# Nanobody variants against ribosomal protein eL30

This site on the large ribosomal subunit protein eL30 from Desulfurococcaceae posed a problem of mixed chemistry. Small aliphatic side chains, a phenylalanine and a proline lay among polar groups and a glutamate, spread over helices, a strand and loops. A binder had to cover the nonpolar surface without stripping water from polar atoms that it could not pair.

All structures and outcomes here were computed, with each verdict set by a prediction model's interface score and not by an experiment.

Target sequence: MSTATVELVKAIQTLGKTGQYKIGFNQSKKLVMLGKAKAAVIAANAPPHVKRDLKYYAKLSNIPVIEFPGTNFELGALIGKPFGVSSMVIIDPGQSNILDLAREVSGNE

Starting nanobody: QLQLVESGGGLVQAGGSMRLSCAASRNVLVSLRGWHRQAPGKQRELVAKILLGATDYADSVKGRFTISRDNTKNTVYLQMNSLKVEDTAVYYCAAQDILTGESYWGQGTQVTVSS

Here is the predicted structure of the unmutated complex.
Amino acid sequence: MSTATVELVKAIQTLGKTGQYKIGFNQSKKLVMLGKAKAAVIAANAPPHVKRDLKYYAKLSNIPVIEFPGTNFELGALIGKPFGVSSMVIIDPGQSNILDLAREVSGNE
Amino acid sequence: QLQLVESGGGLVQAGGSMRLSCAASRNVLVSLRGWHRQAPGKQRELVAKILLGATDYADSVKGRFTISRDNTKNTVYLQMNSLKVEDTAVYYCAAQDILTGESYWGQGTQVTVSS
């Protein structure tokens, strides 16, 4: 397991406690297209169209996409929600290093 | 509170295969699961770990061992192929609950590889 996976999990927890984010596909898409999002996070089991569309809009807006390697419920749990989160966007990383990790996880430089 | 139960150990000839199972008594939403081993006279060492979909292996077992999970059964597996005498050890499964930081260990299962 790469150190990046453990660091990503901890960064998402810290984002949930100290940062600003919006959840849900429609909110995520809107905020990416408006240039208000600094990064997007997509769960591994997100519907294919959610993954395709958010990656497309994120590329157009030049922001990184974090492909979270767990389920929507695992992602939700990390930010303290009792429900599944298939996609979300980061507005303010707070005290987390999530944006630094987003550059590494995206891998395309 | 969280109990881990290993199964599947035993005696196997070198070159053989064996699968270990580690059942957890309840679901842990986000957990780092792993296998460790302790050979006679040696310190316990990490063999494999899995967090979400990401896996990692000790160099000595890469390409021969595969860790996997079945979340519907709260169970983690270690598939061991091309076994060598030096793989002989007590194998322990472990879990760390990422949300609480608490760690848990199984009782261990003996794996003996004969030449």
């Amino acid at each position: 397991m790469s150190t990046a996976t453990v660091e990503l999990v901890k960064a998402i927890q810290t984002l949930g406690k100290t940062g600003q984010y919006k959840i849900g596909f429609n909110q995520s898409k809107k905020l990416v297209m408006l240039g208000k999002a600094k990064a997007a996070v997509i769960a591994a089991n997100a519907p294919p169209h959610v993954k395709r569309d958010l990656k497309y809009y994120a590329k157009l807006s030049n922001i990184p996409v974090i492909e979270f390697p767990g389920t929507n419920f695992e992602l939700g749990a990390l930010i303290g929600k009792p429900f599944g989160v298939s996609s979300m966007v980061i507005i303010d990383p707070g005290q987390s290093n999530i944006l630094d990790l987003a550059r590494e996880v995206s891998g395309n430089e | 509170q969280l109990q881990l139960v290993e199964s599947g150990g035993g005696l196997v000839q070198a070159g053989g295969s064996m699968r270990l199972s580690c059942a957890a008594s309840r679901n842990v939403l986000v957990s780092l699961r792993g296998w460790h081993r302790q050979a006679p006279g040696k310190q316990r060492e990490l063999v494999a770990k899995i967090l979400l979909g990401a896996t990692d292996y000790a160099d000595s077992v890469k390409g021969r061992f595969t860790i996997s999970r079945d979340n519907t059964k709260n169970t983690v597996y270690l598939q061991m192929n091309s076994l060598k005498v030096e793989d002989t050890a007590v194998y322990y499964c472990a879990a760390q609950d990422i949300l609480t930081g608490e760690s848990y260990w199984g009782q261990g299962t003996q794996v003996t590889v004969s030449s």

Numbering ran sequentially along each chain and followed no antibody scheme. Every swap was made in the nanobody, on the best design so far, called the parent.

## Design 1: Y57W

Swapping Y57 in CDR2 for tryptophan was predicted to be tolerated, with no real change in rank. Neither aromatic residue held a steady contact with the target, so the larger ring apparently had nothing to add. The starting design remained the parent.

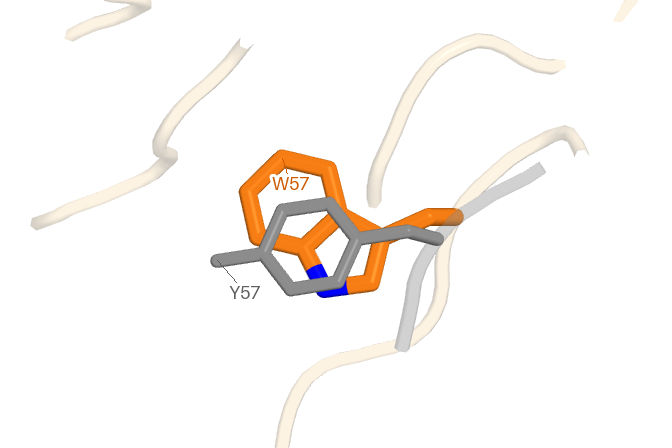
Y57W is shown with the old side chain gray and the new one orange; target residues, blue in close-ups, are too distant to be drawn here. Dashes in these pictures mark polar contacts in a single prediction; the text counts only contacts that most of the models share.

## Design 2: L52Y

The CDR2 swap L52Y was inferior by the score. Leucine had rested against target F68, P69 and E74, whereas the tyrosine variant could not be placed with confidence. A long, rigid phenol may have fitted this surface less well than a compact aliphatic group.

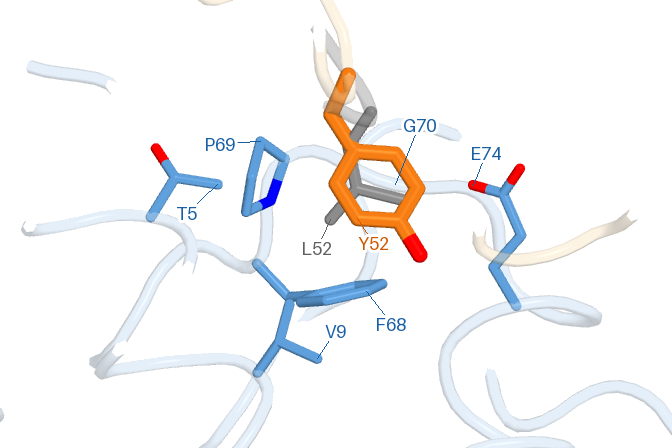
L52Y is shown with target T5, V9, F68, P69, G70 and E74.

## Design 3: G53A+A54V

With G53A+A54V in CDR2, the nanobody was more likely to bind, by the model. G53 had made no lasting contact, but A53 formed a main-chain hydrogen bond with the backbone of target P69. V54 kept alanine's contact with target T5 and also reached P69.

Replacing glycine may have steadied the loop, and valine offered more nonpolar surface, but neither swap was tested alone. Both were carried forward in the new parent.

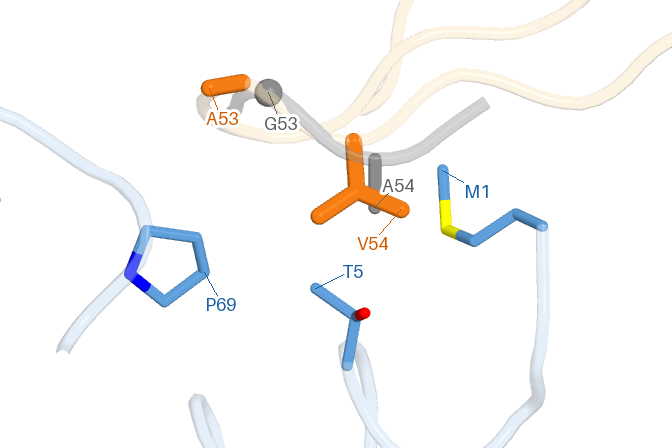
G53A+A54V is shown with target M1, T5 and P69.

## Design 4: L51Q

The predicted effect of L51Q in CDR2 was strongly negative. The parent's leucine lay against target M1 and the helical residues T5 and V6; with glutamine, no reliable pose emerged. An amide is costly to bury without hydrogen-bond partners, which this patch may not have supplied.

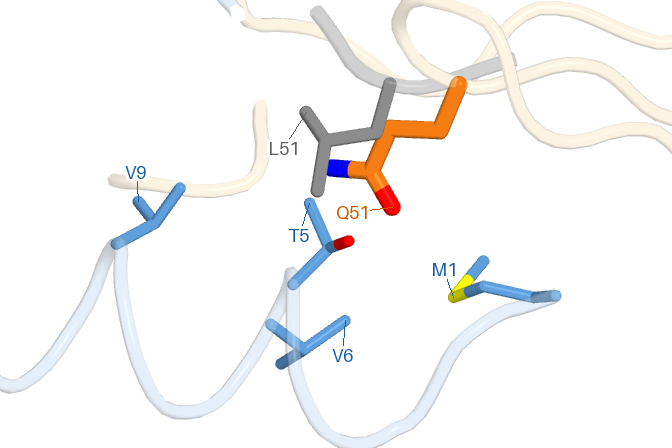
L51Q appears beside target M1, T5, V6 and V9.

## Design 5: I50Y+L51I

The CDR2 pair I50Y+L51I was far inferior to the parent by the score. I50 had only grazed target M1, while L51 had covered M1, T5 and V6. The variant's placement was uncertain. Tyrosine could have crowded the loop, or isoleucine's branch near the backbone could have spoiled the packing, and the two effects could not be separated.

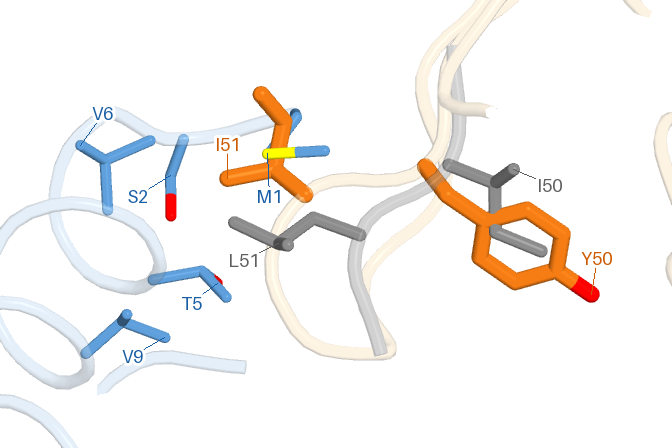
I50Y+L51I is laid onto the parent's pose near target M1, S2, T5, V6 and V9.

## Design 6: L52H+A53F

L52H+A53F was predicted to be severely damaging. In the parent, L52 touched target V9, F68, P69, G70 and E74, and A53 made the backbone bond to P69. The variant gave no dependable complex. A polar ring at 52, a bulky one at 53, or both may have disrupted this closely fitted stretch.

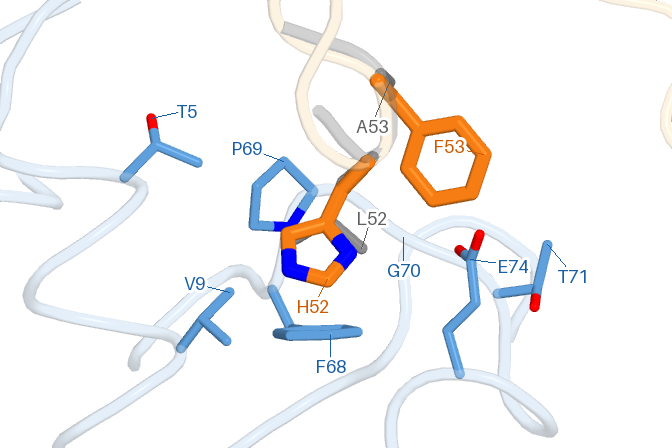
L52H+A53F is laid onto the parent's pose, with target residues including V9, F68, P69 and E74.

## Design 7: V30L+D56S

Combining V30L in CDR1 with D56S in CDR2 made binding less likely, by the model. V30 had contacted target E74 and L78, but L30 kept only L78, while binder L29 picked up E74. D56 had leaned on target M1 and hydrogen-bonded to its backbone, and the shorter serine held neither contact. Either loss could have explained the decline.

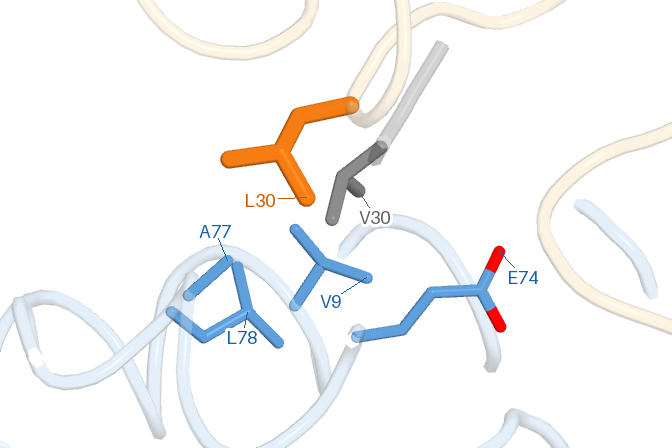
V30L is shown with target V9, E74, A77 and L78.

## Design 8: L51V

L51V had a large negative predicted effect. Leucine's packing on target M1, T5 and V6 gave way to an uncertain pose. Valine is also nonpolar, so hydrophobicity alone seemed insufficient; leucine's reach or branching probably mattered too.

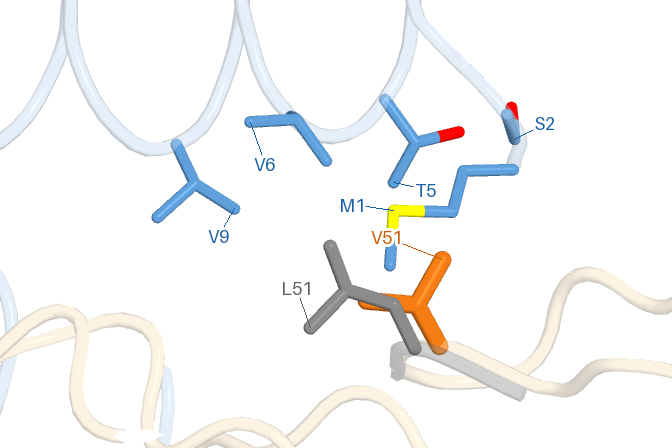
L51V appears with target M1, S2, T5, V6 and V9.

## Design 9: L52G+A53V

By the score, L52G+A53V was much inferior to the parent. No trustworthy pose remained to show whether the backbone bond from position 53 to target P69 survived. Glycine removed the side chain that had bridged target V9, F68 and E74, a plausible cause, although valine could also have contributed.

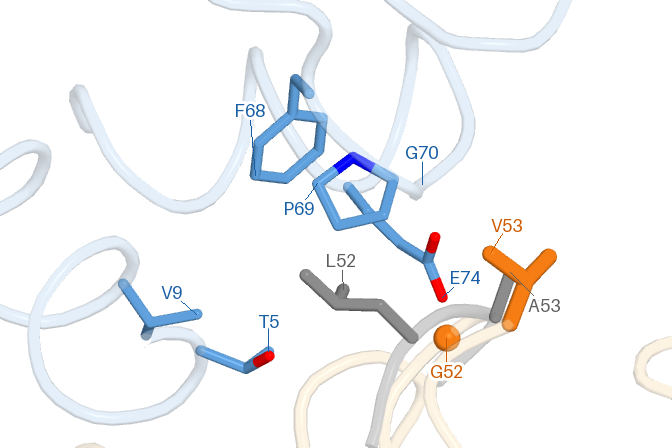
L52G+A53V is laid onto the parent's pose beside target T5, V9, F68, P69, G70 and E74.

## Design 10: L52N

The single swap L52N left the nanobody far less likely to bind, by the model. Leucine had nestled among target V9, F68, P69, G70 and E74, but the variant found no convincing placement. Asparagine is similarly branched yet smaller and polar, which suggested that this spot favored hydrocarbon.

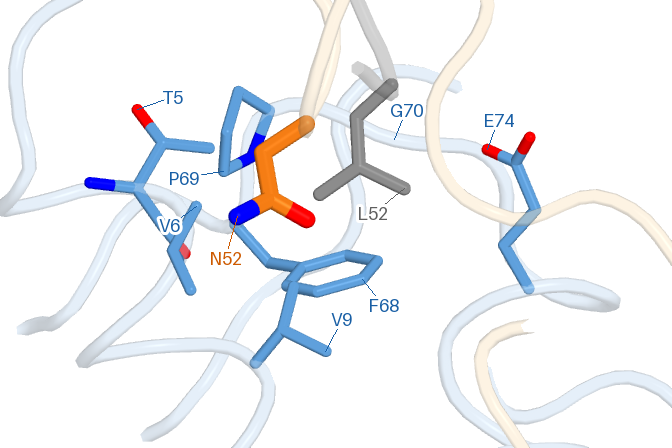
L52N is overlaid on the parent's pose, with target residues including V9, F68, P69 and E74.

## Design 11: L51Y

L51Y was predicted to be highly damaging. Where leucine had fitted against target M1, T5 and V6, tyrosine yielded no well-defined complex. Extra bulk served no better than the smaller valine had, perhaps because a flat ring with a hydroxyl could not match the helix surface.

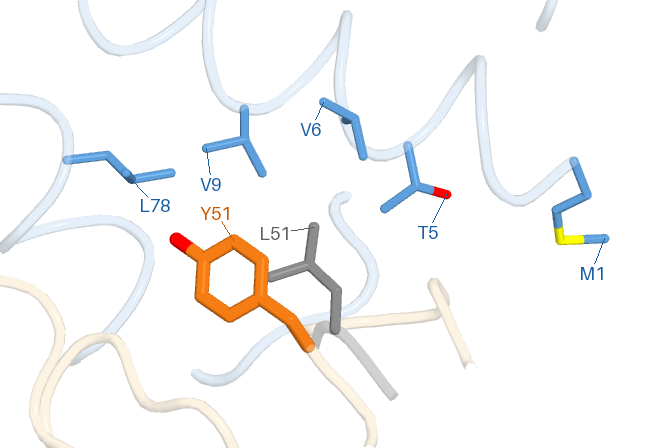
L51Y is shown with target M1, T5, V6, V9 and L78.

## Design 12: L51N

For L51N, the predicted effect was sharply negative. The contacts with target M1, T5 and V6 could no longer be assigned, because the pose was unreliable. As with glutamine, an amide appeared to be a poor substitute for leucine's nonpolar tip.

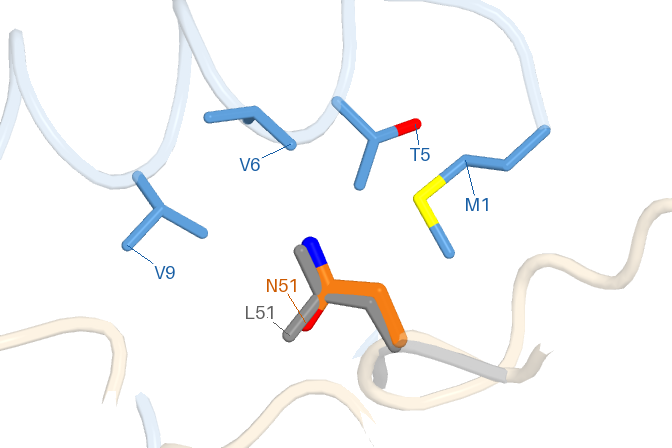
L51N is overlaid on the parent's pose near target M1, T5, V6 and V9.

## Design 13: A53V

On its own, A53V was inferior by the score. Valine kept the backbone bond to target P69 and added packing there. Binder V30 gained target V9 and binder I98 gained target K10, but binder V54 lost target T5.

The larger side chain may have nudged CDR2 out of its best fit despite the added contacts. The milder decline than with L52G+A53V suggested that losing L52 had mattered in that pair.

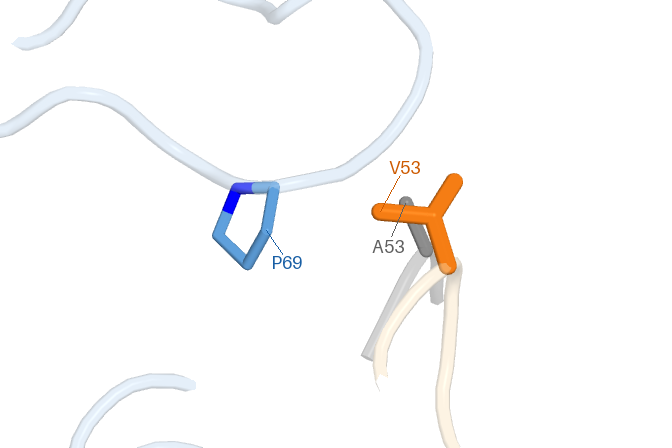
A53V is shown next to target P69.

## Design 14: I98R

The CDR3 swap I98R was predicted to be damaging. Isoleucine had touched target V9. Arginine instead lay against target T71 and E74, with a backbone hydrogen bond to T71 and a salt bridge to E74, and the nanobody adopted a different pose. The new polar contacts apparently did not make up for leaving the earlier arrangement.

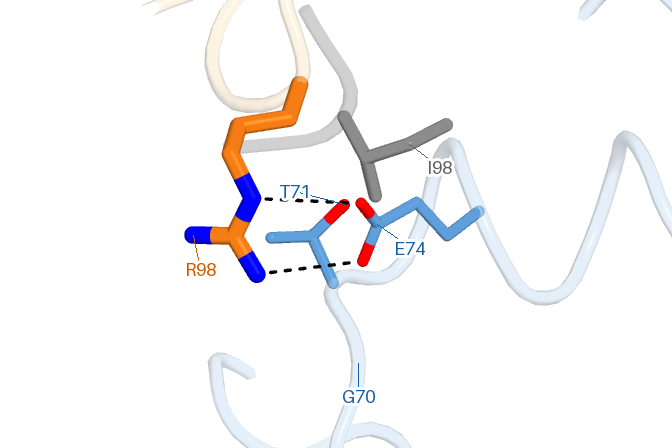
I98R is shown with the old binder laid onto the new pose, near target G70, T71 and E74.

## Design 15: L51T

L51T made binding much less likely, by the model. The variant had no credible pose to replace leucine's fit on target M1, T5 and V6. Threonine is both short and polar, so it probably combined the drawbacks of valine and the amides.

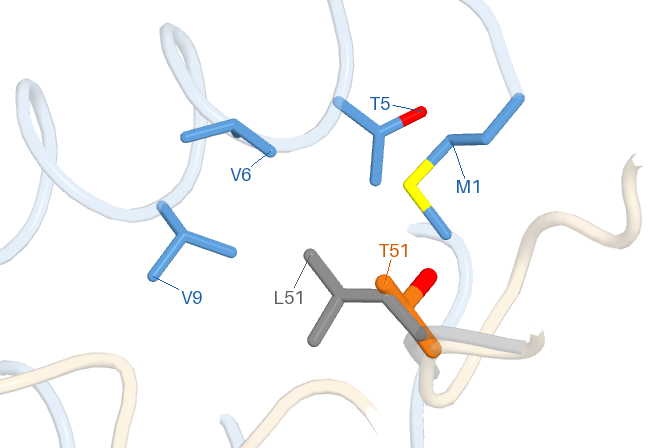
L51T is laid onto the parent's pose beside target M1, T5, V6 and V9.

## Design 16: L29P

L29P in CDR1 was far superior by the score. Leucine had packed against target A77, whereas proline only brushed E74 and A77. Elsewhere, binder L51 gained target V9.

The local contacts did not explain so large a gain. Proline restricts the backbone and may have held CDR1 in a shape that seated the other loops better. This design became the parent.

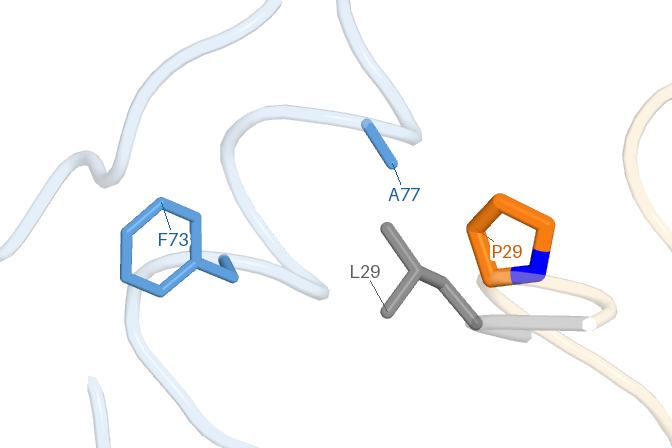
L29P is shown with target F73 and A77.

## Design 17: T55L

The predicted effect of T55L in CDR2 was negative. Threonine had made glancing contact with target M1, leucine made no steady contact, and binder L51 lost target V9. The swap may have disturbed the loop that positioned L51, and it was not kept.

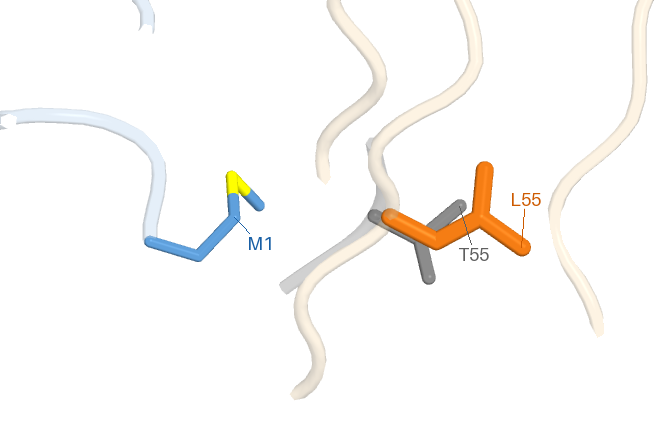
T55L appears beside target M1.

## Design 18: I98M

I98M in CDR3 was predicted to be advantageous. Methionine preserved the packing on target V9 and added a backbone hydrogen bond to target Q13, although binder R69 lost a salt bridge with target E74. A flexible, unbranched side chain may have let CDR3 settle against the helix while staying nonpolar. The swap was kept.

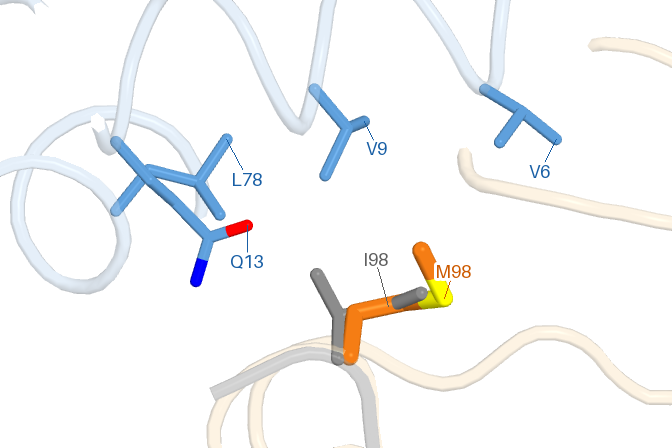
I98M is shown with target V6, V9, Q13 and L78.

## L29P+G53A+A54V+I98M

Design 18, carrying these four swaps, was the best overall. It was far superior to the start by the score, and its interface was predicted with confidence.

Final sequence: QLQLVESGGGLVQAGGSMRLSCAASRNVPVSLRGWHRQAPGKQRELVAKILLAVTDYADSVKGRFTISRDNTKNTVYLQMNSLKVEDTAVYYCAAQDMLTGESYWGQGTQVTVSS

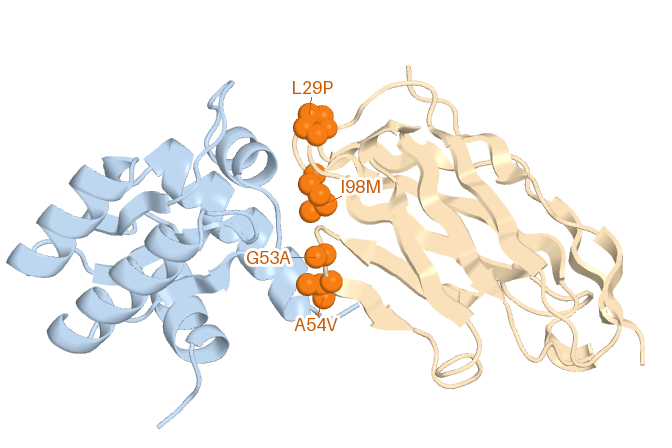
The whole final complex is shown with the target pale blue, the binder pale orange and the side chains that differ from the start as orange spheres.

## What the predictions favored

The modelled interface centered on two CDR2 leucines: L51 on target T5, V6 and V9, and L52 on target V9, F68, P69, G70 and E74. Around them, the predictions favored a small A53, bonded to the backbone of target P69, together with V54 on target T5 and P69. Binder K49 and D56 contacted target M1, while binder V30 and L99 covered target L78, though none of these four was tested alone. Proline was preferred to leucine at binder position 29, and a flexible, nonpolar methionine did best at 98.

The predictions argued most strongly against replacing either CDR2 leucine, whether with a smaller, polar or aromatic residue. They also disfavored more bulk at 53, leucine at 55, arginine at 98 and the V30L+D56S pair. By the model, this target favored closely fitted aliphatic side chains supported by hydrogen bonds involving the backbone.